User: The target is a bacterial RidA family protein.

Target sequence: MKKLGILTDDHKISDTVFPPIHVERPPIEKHVVHAPHTINEAYDYQKPSSFSRALRLDLGDYKVLVISGTASVNEEGNPEHIGDFKAQLWRTYYNITNLLEAEGMTWHDVVRTTNYLRDIERDYGEFNKIRTSFYNWLGLDPLPAATGIQARLCWETLLVEIEAYAVCKVR

Starting binder: MKADIFTDEENNMIIELTLDEGDELEIPYKDRLVIGKGGSEEDLKAVEKMIKMVPDDGNEEHREVKSLLRIVLDILRPIVKRKNR

In silico complex, binder last:
């Protein structure tokens, strides 16, 4: 049997079987997006989580914003508007708006959202009513690509969570 | 007391505050703001005024309405500022 590692005299795979894979290309530039007056980083909470709220990718003439799943949480990371789907959705849009604004971007730059609903049968109607109202008021054209899906969320009190991608030209 | 936010057929944002002080009201009083596309500095001031109409009295519904209206104000503010760039 041929393996990727080095067989020793006792037919064991050597401790050096897995040499590091070296990739000799420059990494893309990734920058954490900060909107501290709206939502702080999860890794700074008393119970930290290992993710960034959003990353900016600098890709030549283009800037890409990768926004993590965002929900109705305050600057301290605590859920707000418990039991109130409408307020939670607006708070989520507020949090995303400020992540966009921190990088000089707007909802017109958003190309995709993925929308997680704790109870899609109960809440999709109100979700789409608010989304449609917000997007219509903003005048988004074309509308962002979207996915809507039933999902459990990190905290049982959160009813909606949205992740997003935005792209704009730098110059 | 309840706040509702929606758009009309012309895509104006409508902020509608329904006032109900217990059982004393036969017909709920409604106060309405109409905010055109992109909003204006006057619209921001109008939302601030509507927030001040909601009492600071420890009533949970009043606090929830103030919170929702503040969220909306805070969404509007960067959009209005960008329009002026």
């Amino acid at each position: 049997m041929k393996k990727l590692g080095i067989l020793t005299d006792d037919h064991k795979i050597s401790d050096t079987v897995f040499p590091p894979i070296h990739v000799e290309r420059p990494p893309i530039e990734k920058h954490v997006v900060h909107a501290p007056h709206t939502i702080n980083e999860a890794y700074d909470y008393q119970k930290p989580s290992s993710f960034s709220r959003a990353l900016r990718l600098d890709l030549g003439d283009y800037k890409v914003l990768v926004i993590s799943g965002t929900a109705s949480v305050n600057e301290e990371g605590n859920p707000e508007h418990i039991g109130d789907f409408k307020a939670q959705l607006w708070r989520t849009y507020y949090n995303i708006t400020n992540l966009l604004e921190a990088e000089g971007m707007t909802w017109h730059d958003v190309v995709r959202t993925t929308n997680y609903l704790r109870d899609i049968e109960r809440d999709y109607g109100e979700f789409n009513k608010i989304r449609t109202s917000f997007y219509n008021w903003l005048g988004l054209d074309p509308l962002p690509a979207a996915t809507g899906i039933q999902a459990r969320l990190c905290w049982e009190t959160l009813l909606v969570e949205i992740e997003a991608y935005a792209v704009c030209k730098v110059r | 007391m309840k706040a509702d936010i929606f758009t009309d057929e012309e895509n104006n944002m409508i902020i509608e505050l329904t006032l109900d002080e217990g059982d004393e009201l036969e017909i709920p009083y409604k106060d309405r703001l109409v905010i055109g596309k992109g909003g204006s500095e006057e619209d921001l001031k109008a939302v601030e005024k509507m927030i001040k109409m909601v009492p600071d009295d420890g009533n949970e519904e009043h606090r929830e309405v103030k919170s929702l209206l503040r969220i909306v104000l805070d969404i509007l503010r960067p959009i209005v500022k960008r329009k002026n760039r």

Model: All structures and binding outcomes here are computer predictions, not measurements.

User: For the first trial, evaluate the effect of S67E on the binder's affinity for the target.

Model: Predicted affinity increases greatly. Ser67, in the binder's second helix, only grazes the target's His81, whereas Glu67 rests against it and forms a hydrogen bond, probably thanks to its longer reach. Binder Thr7 also gains a hydrogen bond to target Asn136. This becomes the working design.

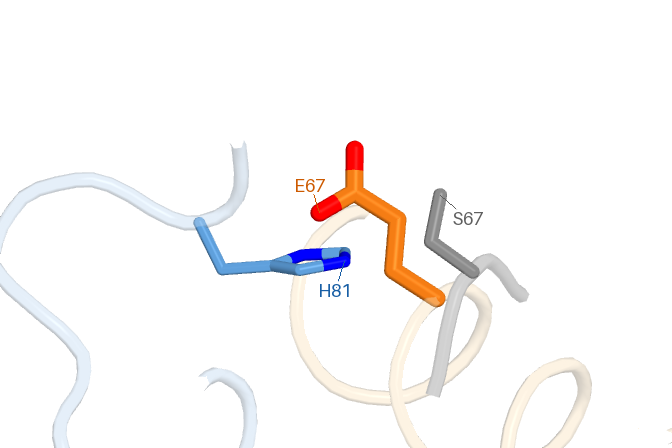
S67E beside target His81, with the old side chain gray, the new one orange and target residues blue. In every panel, a dashed line is a polar contact in that particular model; the text follows the consensus of the predictions, so the two can differ.

User: Could K37R, I71K and R82V cost the binder some of its grip?

Model: Yes, the predicted grip loosens sharply, and the swaps are dropped. Binder Ile71 lay against target His81, Ala87, Trp90 and Arg91, binder Arg82 formed a salt bridge with target Glu101, and the binder's loop residue Lys37 made little contact. The variant cannot be placed reliably. Burying a charge and losing the bridge are both plausible causes.

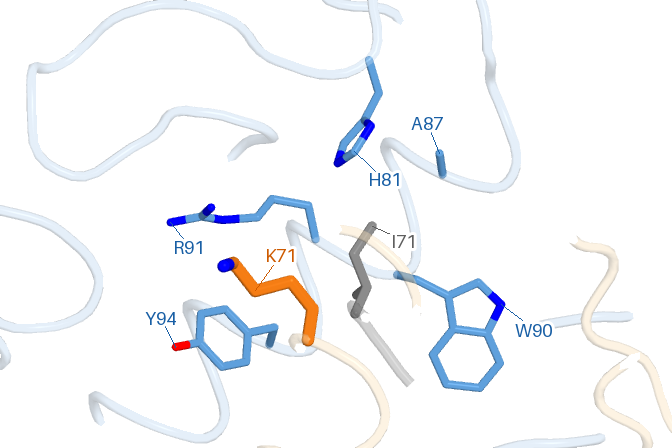
I71K among target His81, Ala87, Trp90, Arg91 and Tyr94.

User: Tell me if I75V, P78R and R82K compromise binding.

Model: They don't; they are predicted to strengthen it, and all three join the working design. In the binder's second helix, Val75 keeps the contacts with target Trp90, Tyr94 and Phe134. Binder Pro78 only leaned on target Glu101, while Arg78 forms a salt bridge with it, meets Tyr94 and hydrogen-bonds to Asn98. Binder Lys82 trades the old Glu101 bridge for a hydrogen bond to the target's Met105 backbone, and binder Glu67 leaves target His81. Arg78 adds contacts, but its share of the gain is not isolated.

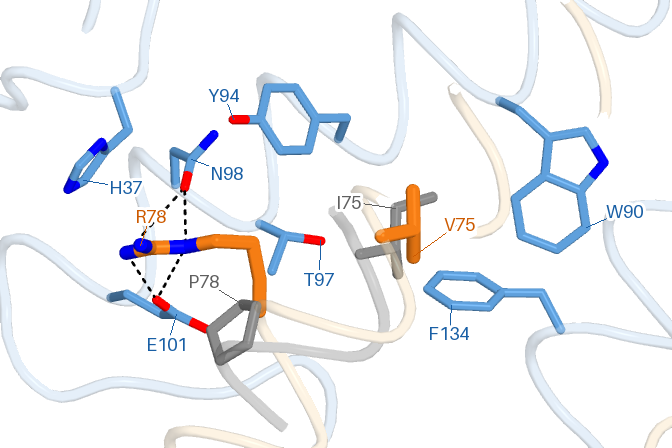
I75V and P78R with target Trp90, Tyr94, Asn98, Glu101 and Phe134.

User: Evaluate the effect of K37R, H62D and R78V on affinity.

Model: No discernible effect is predicted, so the working design stands. Binder Val78 gives up arginine's polar bonds but nestles against target Tyr94, Thr97 and Glu101. Binder Arg37 settles on target Trp137, while binder position 62 has no lasting contact either way. The new packing may offset the lost bonds.

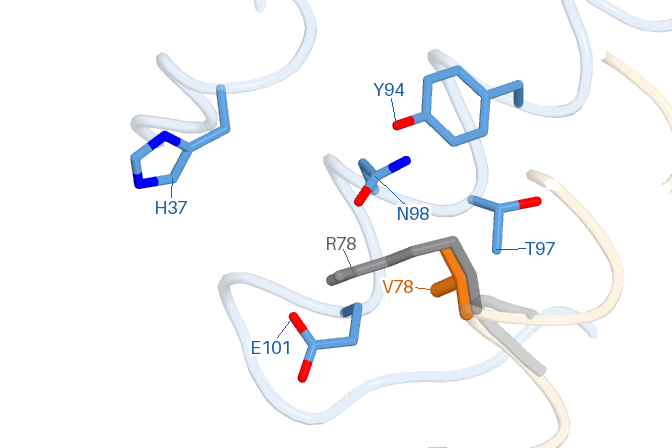
R78V near target Tyr94, Thr97, Asn98 and Glu101.

User: Could D4R and T7S cost some grip?

Model: Yes, the modelled grip loosens, and neither is kept. In the binder's first strand, Arg4 loses aspartate's salt bridge to target Lys129. Binder Ser7 still hydrogen-bonds to target Asn136 but, lacking threonine's methyl group, no longer fits against Ser133 and Trp137. Binder Ile35 also loses its backbone hydrogen bond to target Trp137. Either swap could be responsible.

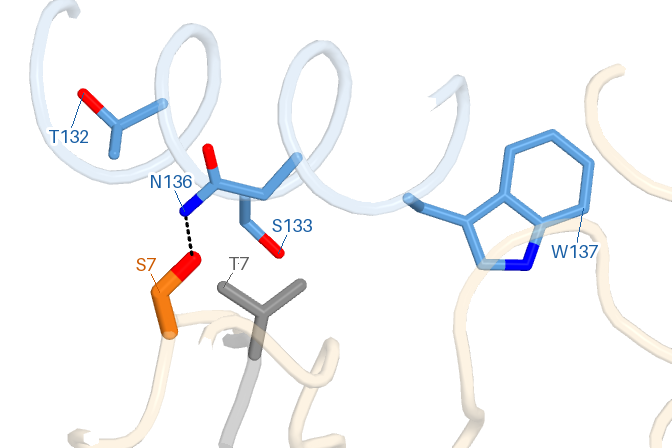
T7S with target Ser133, Asn136 and Trp137.

User: Tell me if D4N compromises binding.

Model: No, predicted binding is intact, though the swap is not adopted. Binder Asn4 loses the bridge to target Lys129 and merely brushes Lys86. That bridge seems dispensable, suggesting that the previous loss came from the added positive charge or from T7S.

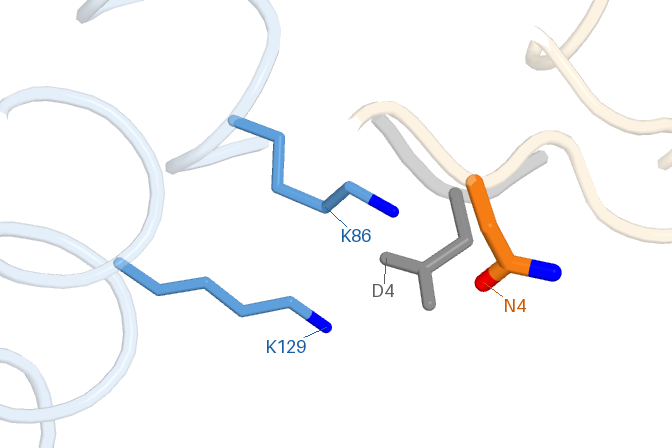
D4N near target Lys86 and Lys129.

User: How do A3V and R78H affect affinity?

Model: Computed affinity decreases, so both are discarded. Binder Val3 preserves the backbone hydrogen bond to target Lys86. Binder His78 hydrogen-bonds to target Glu101, but loses the salt bridge, the Asn98 bond and the Tyr94 contact. A shorter, mostly neutral ring may fit less well, although contacts along the binder's strands also shift.

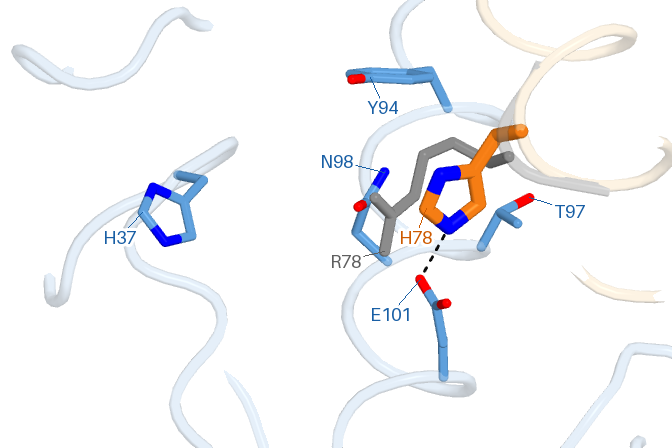
R78H with target Tyr94, Asn98 and Glu101.

User: Could F6K, N11E and K37E weaken the binder's hold?

Model: Yes, its hold is expected to weaken, and the working design stays. Binder Lys6 engages target Lys129 and Ser133, which phenylalanine only skimmed. Binder Glu11 remains on target Asn136, and binder Glu37 meets target Gly139. Binder Thr7 loses its contact with target Asn136, which may matter, as may bringing two lysines together.

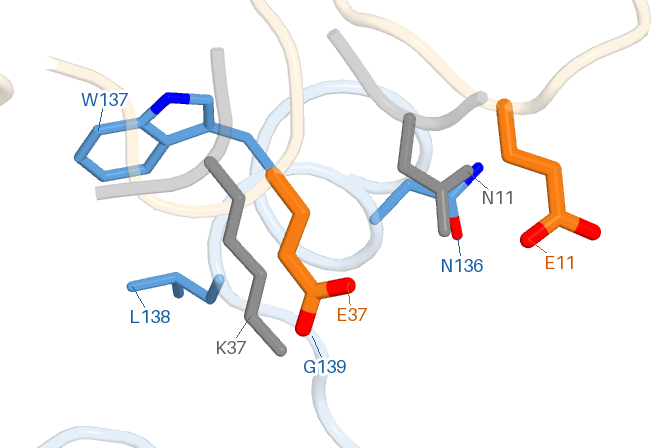
K37E and N11E near target Asn136, Trp137 and Gly139.

User: Tell me if L68M compromises binding.

Model: Yes, predicted binding is compromised, so Leu68 stays in the binder's second helix. Methionine keeps the contacts with target Lys86 and Ala87 and adds Trp90. However, binder Ile71 leaves target Tyr94, and binder Glu64 nears the like-charged target Asp84. These mixed changes do not clearly explain the loss.

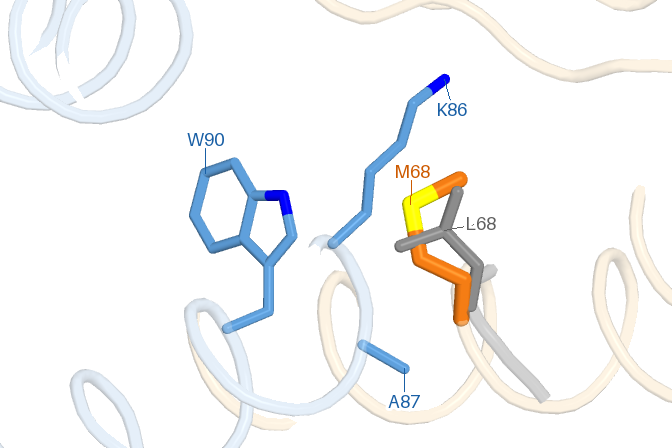
L68M beside target Lys86, Ala87 and Trp90.

User: Evaluate the effect of V75L and R78I.

Model: Predicted affinity increases, and both enter the working design. Binder Leu75 adds target Thr97 to the Trp90, Tyr94 and Phe134 contacts. Binder Ile78 gives up arginine's polar bonds but lies across target Tyr94, Thr97, Asn98 and Glu101. Together they probably cover this largely aromatic patch better. Binder Glu67 also regains its hydrogen bond to target His81.

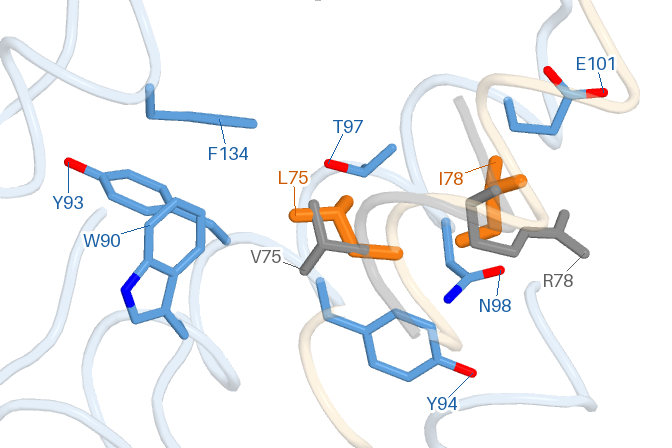
V75L and R78I with target Trp90, Tyr94, Thr97, Glu101 and Phe134.

User: Could K37I cost the binder some grip?

Model: Yes, the computed grip loosens, so lysine stays. Binder Lys37 brushes target Trp137 and Leu138, and isoleucine brushes only Trp137. Such faint contacts leave the result unexplained.

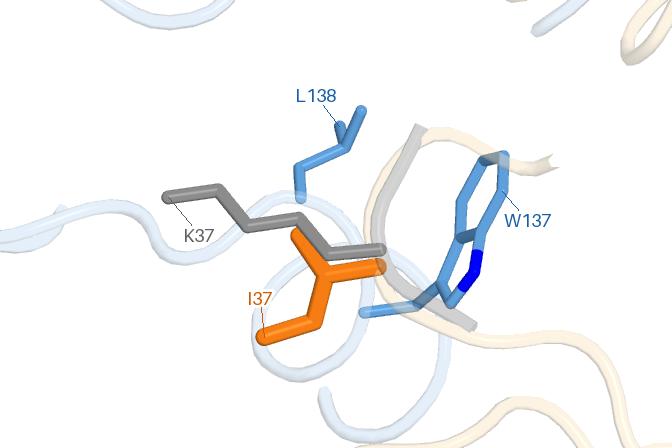
K37I near target Trp137 and Leu138.

User: Tell me if T7S and E67S compromise binding.

Model: Yes, binding is predicted to suffer, and both are rejected. Binder Ser7 hydrogen-bonds to target Ser133 and Asn136 but loses Trp137. Binder Ser67 loses the hydrogen bond to target His81. That fits the first trial, though T7S may contribute too.

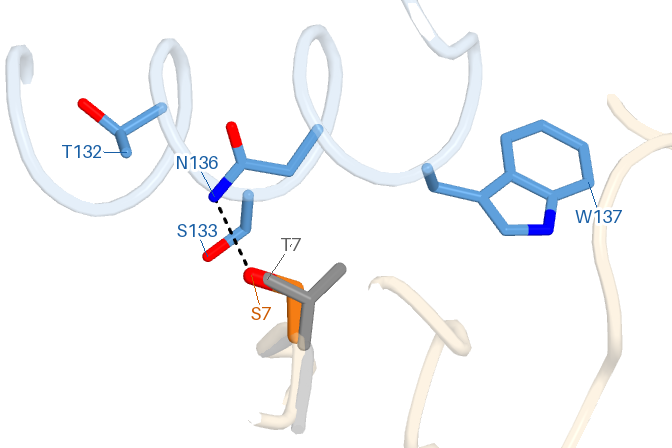
T7S beside target Ser133, Asn136 and Trp137.

User: What do I5Y and R85H do to affinity?

Model: Modelled affinity falls steeply, and neither is kept. Binder Tyr5 still touches target Trp90 and adds a backbone hydrogen bond to Ser133, but target Trp137 loses its contact with binder Thr7 and its hydrogen bond with binder Ile35. At the binder's tail, His85 loses arginine's salt bridge to target Glu101. The bulky tyrosine may displace the strands, but the lost bridge could also count.

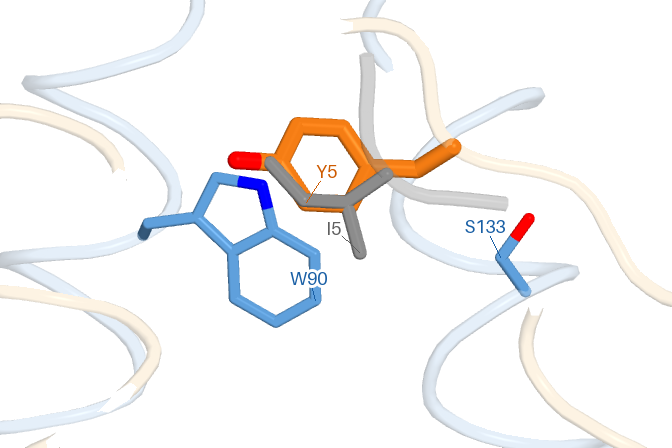
I5Y with target Trp90 and Ser133.

User: Could I35V loosen the grip?

Model: No, the predicted grip stays as before, as does the working design. In the binder's third strand, Val35 keeps both the packing and the backbone hydrogen bond with target Trp137, so isoleucine's extra carbon appears unnecessary.

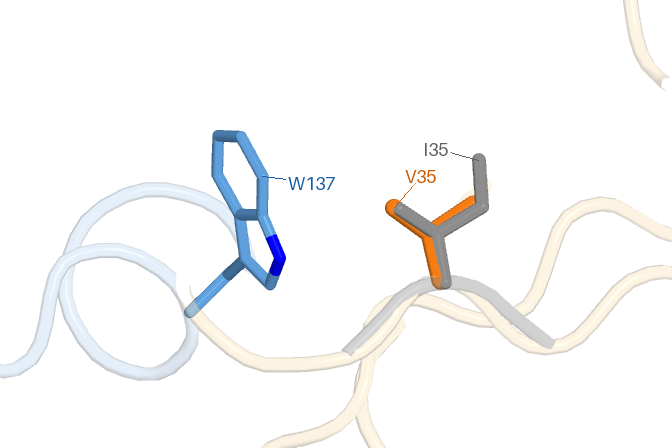
I35V beside target Trp137.

User: Tell me if E64D and V72I compromise binding.

Model: No, computed binding is intact, but neither is carried forward. Binder Asp64 still puts a negative charge near target Asp84, and binder Ile72 touches target Trp90 as valine did. Binder Arg85 loses its bridge to target Glu101, which suggests that this bridge is not essential.

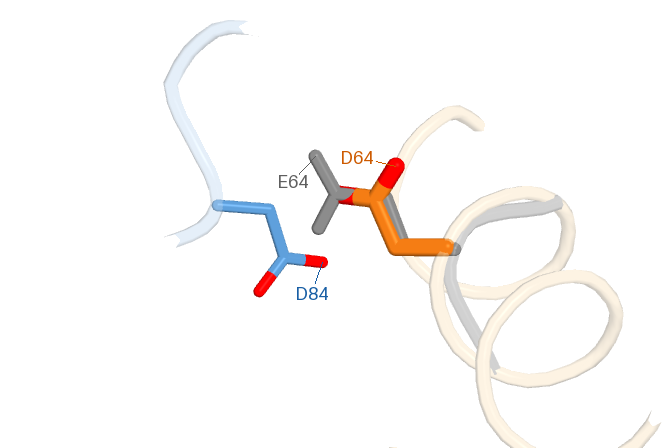
E64D near target Asp84.

User: Evaluate the effect of L75R and I79G.

Model: Predicted affinity decreases greatly, and both are dropped. Binder Leu75 sat among target Trp90, Tyr94, Thr97 and Phe134, and binder Ile79 against target Trp137. No dependable bound arrangement emerges for the variant. Arginine probably brings charge into a nonpolar patch, while glycine removes a side chain and may destabilize the helix.

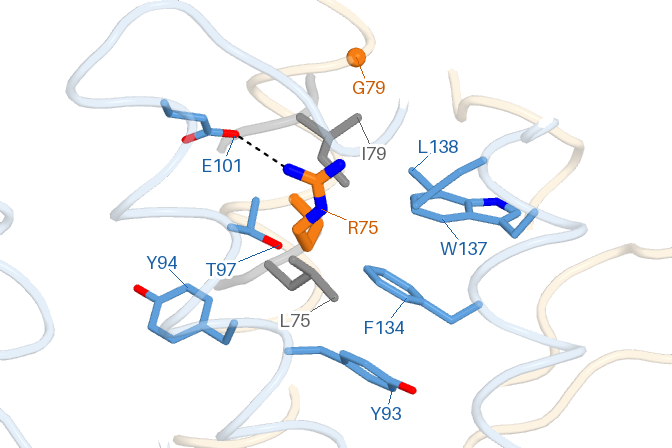
L75R and I79G with target Tyr94, Thr97, Phe134 and Trp137.

User: Could N11G cost any grip?

Model: No, the expected grip is about the same, and the working design is unchanged. Asn11, in the binder's second strand, rests on target Asn136, while glycine hardly reaches it or Trp137. That contact seems to contribute little.

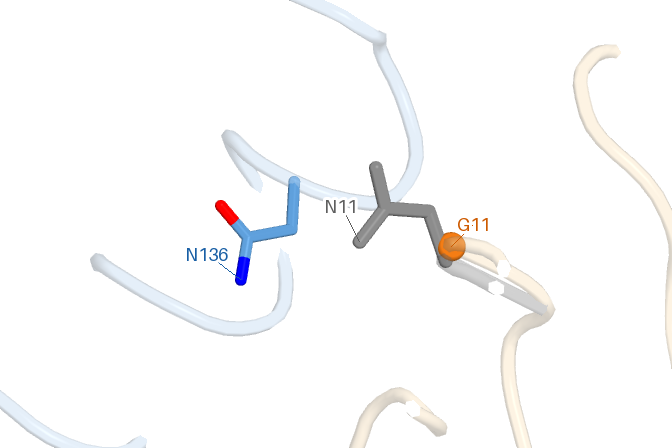
N11G beside target Asn136.

User: Which design is best overall, and what does this target want from a binder?

Model: The best carries S67E, I75L, P78I and R82K, and is predicted to bind far better than the start.

Its sequence: MKADIFTDEENNMIIELTLDEGDELEIPYKDRLVIGKGGSEEDLKAVEKMIKMVPDDGNEEHREVKELLRIVLDLLRIIVKKKNR

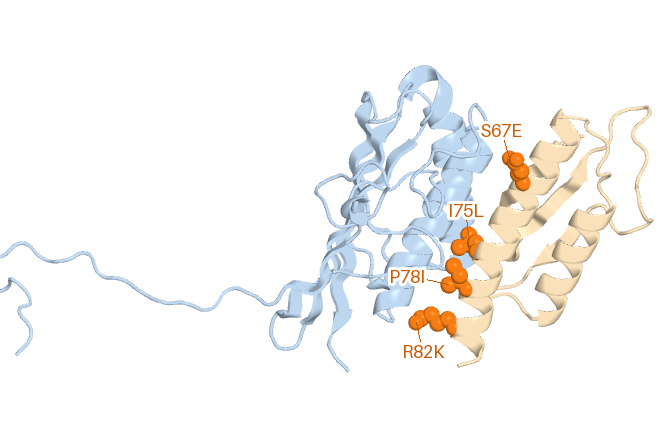
The final complex, with the target pale blue, the binder pale orange and side chains that differ from the start as orange spheres.

The predictions favor a nonpolar helix face, made of binder Leu68, Ile71, Val72, Leu75, Leu76, Ile78 and Ile79, over the target's Trp90, Tyr94, Phe134 and Trp137. Binder position 78 also accommodates arginine, though isoleucine paired with Leu75 fares best. At the edges they favor polar partners: binder Glu67 for target His81, the only gain traced to a single swap, and a positive side chain at binder position 82 near target Glu101.

On the binder's strands, they favor Ile5 against target Trp90, with Thr7 and either isoleucine or valine at position 35 against target Trp137. They disfavor methionine at binder position 68 and isoleucine at 37. Judging only from combined swaps, they also argue against positive charge at 71 or 75, glycine at 79, a bulky ring at 5 and serine at 7.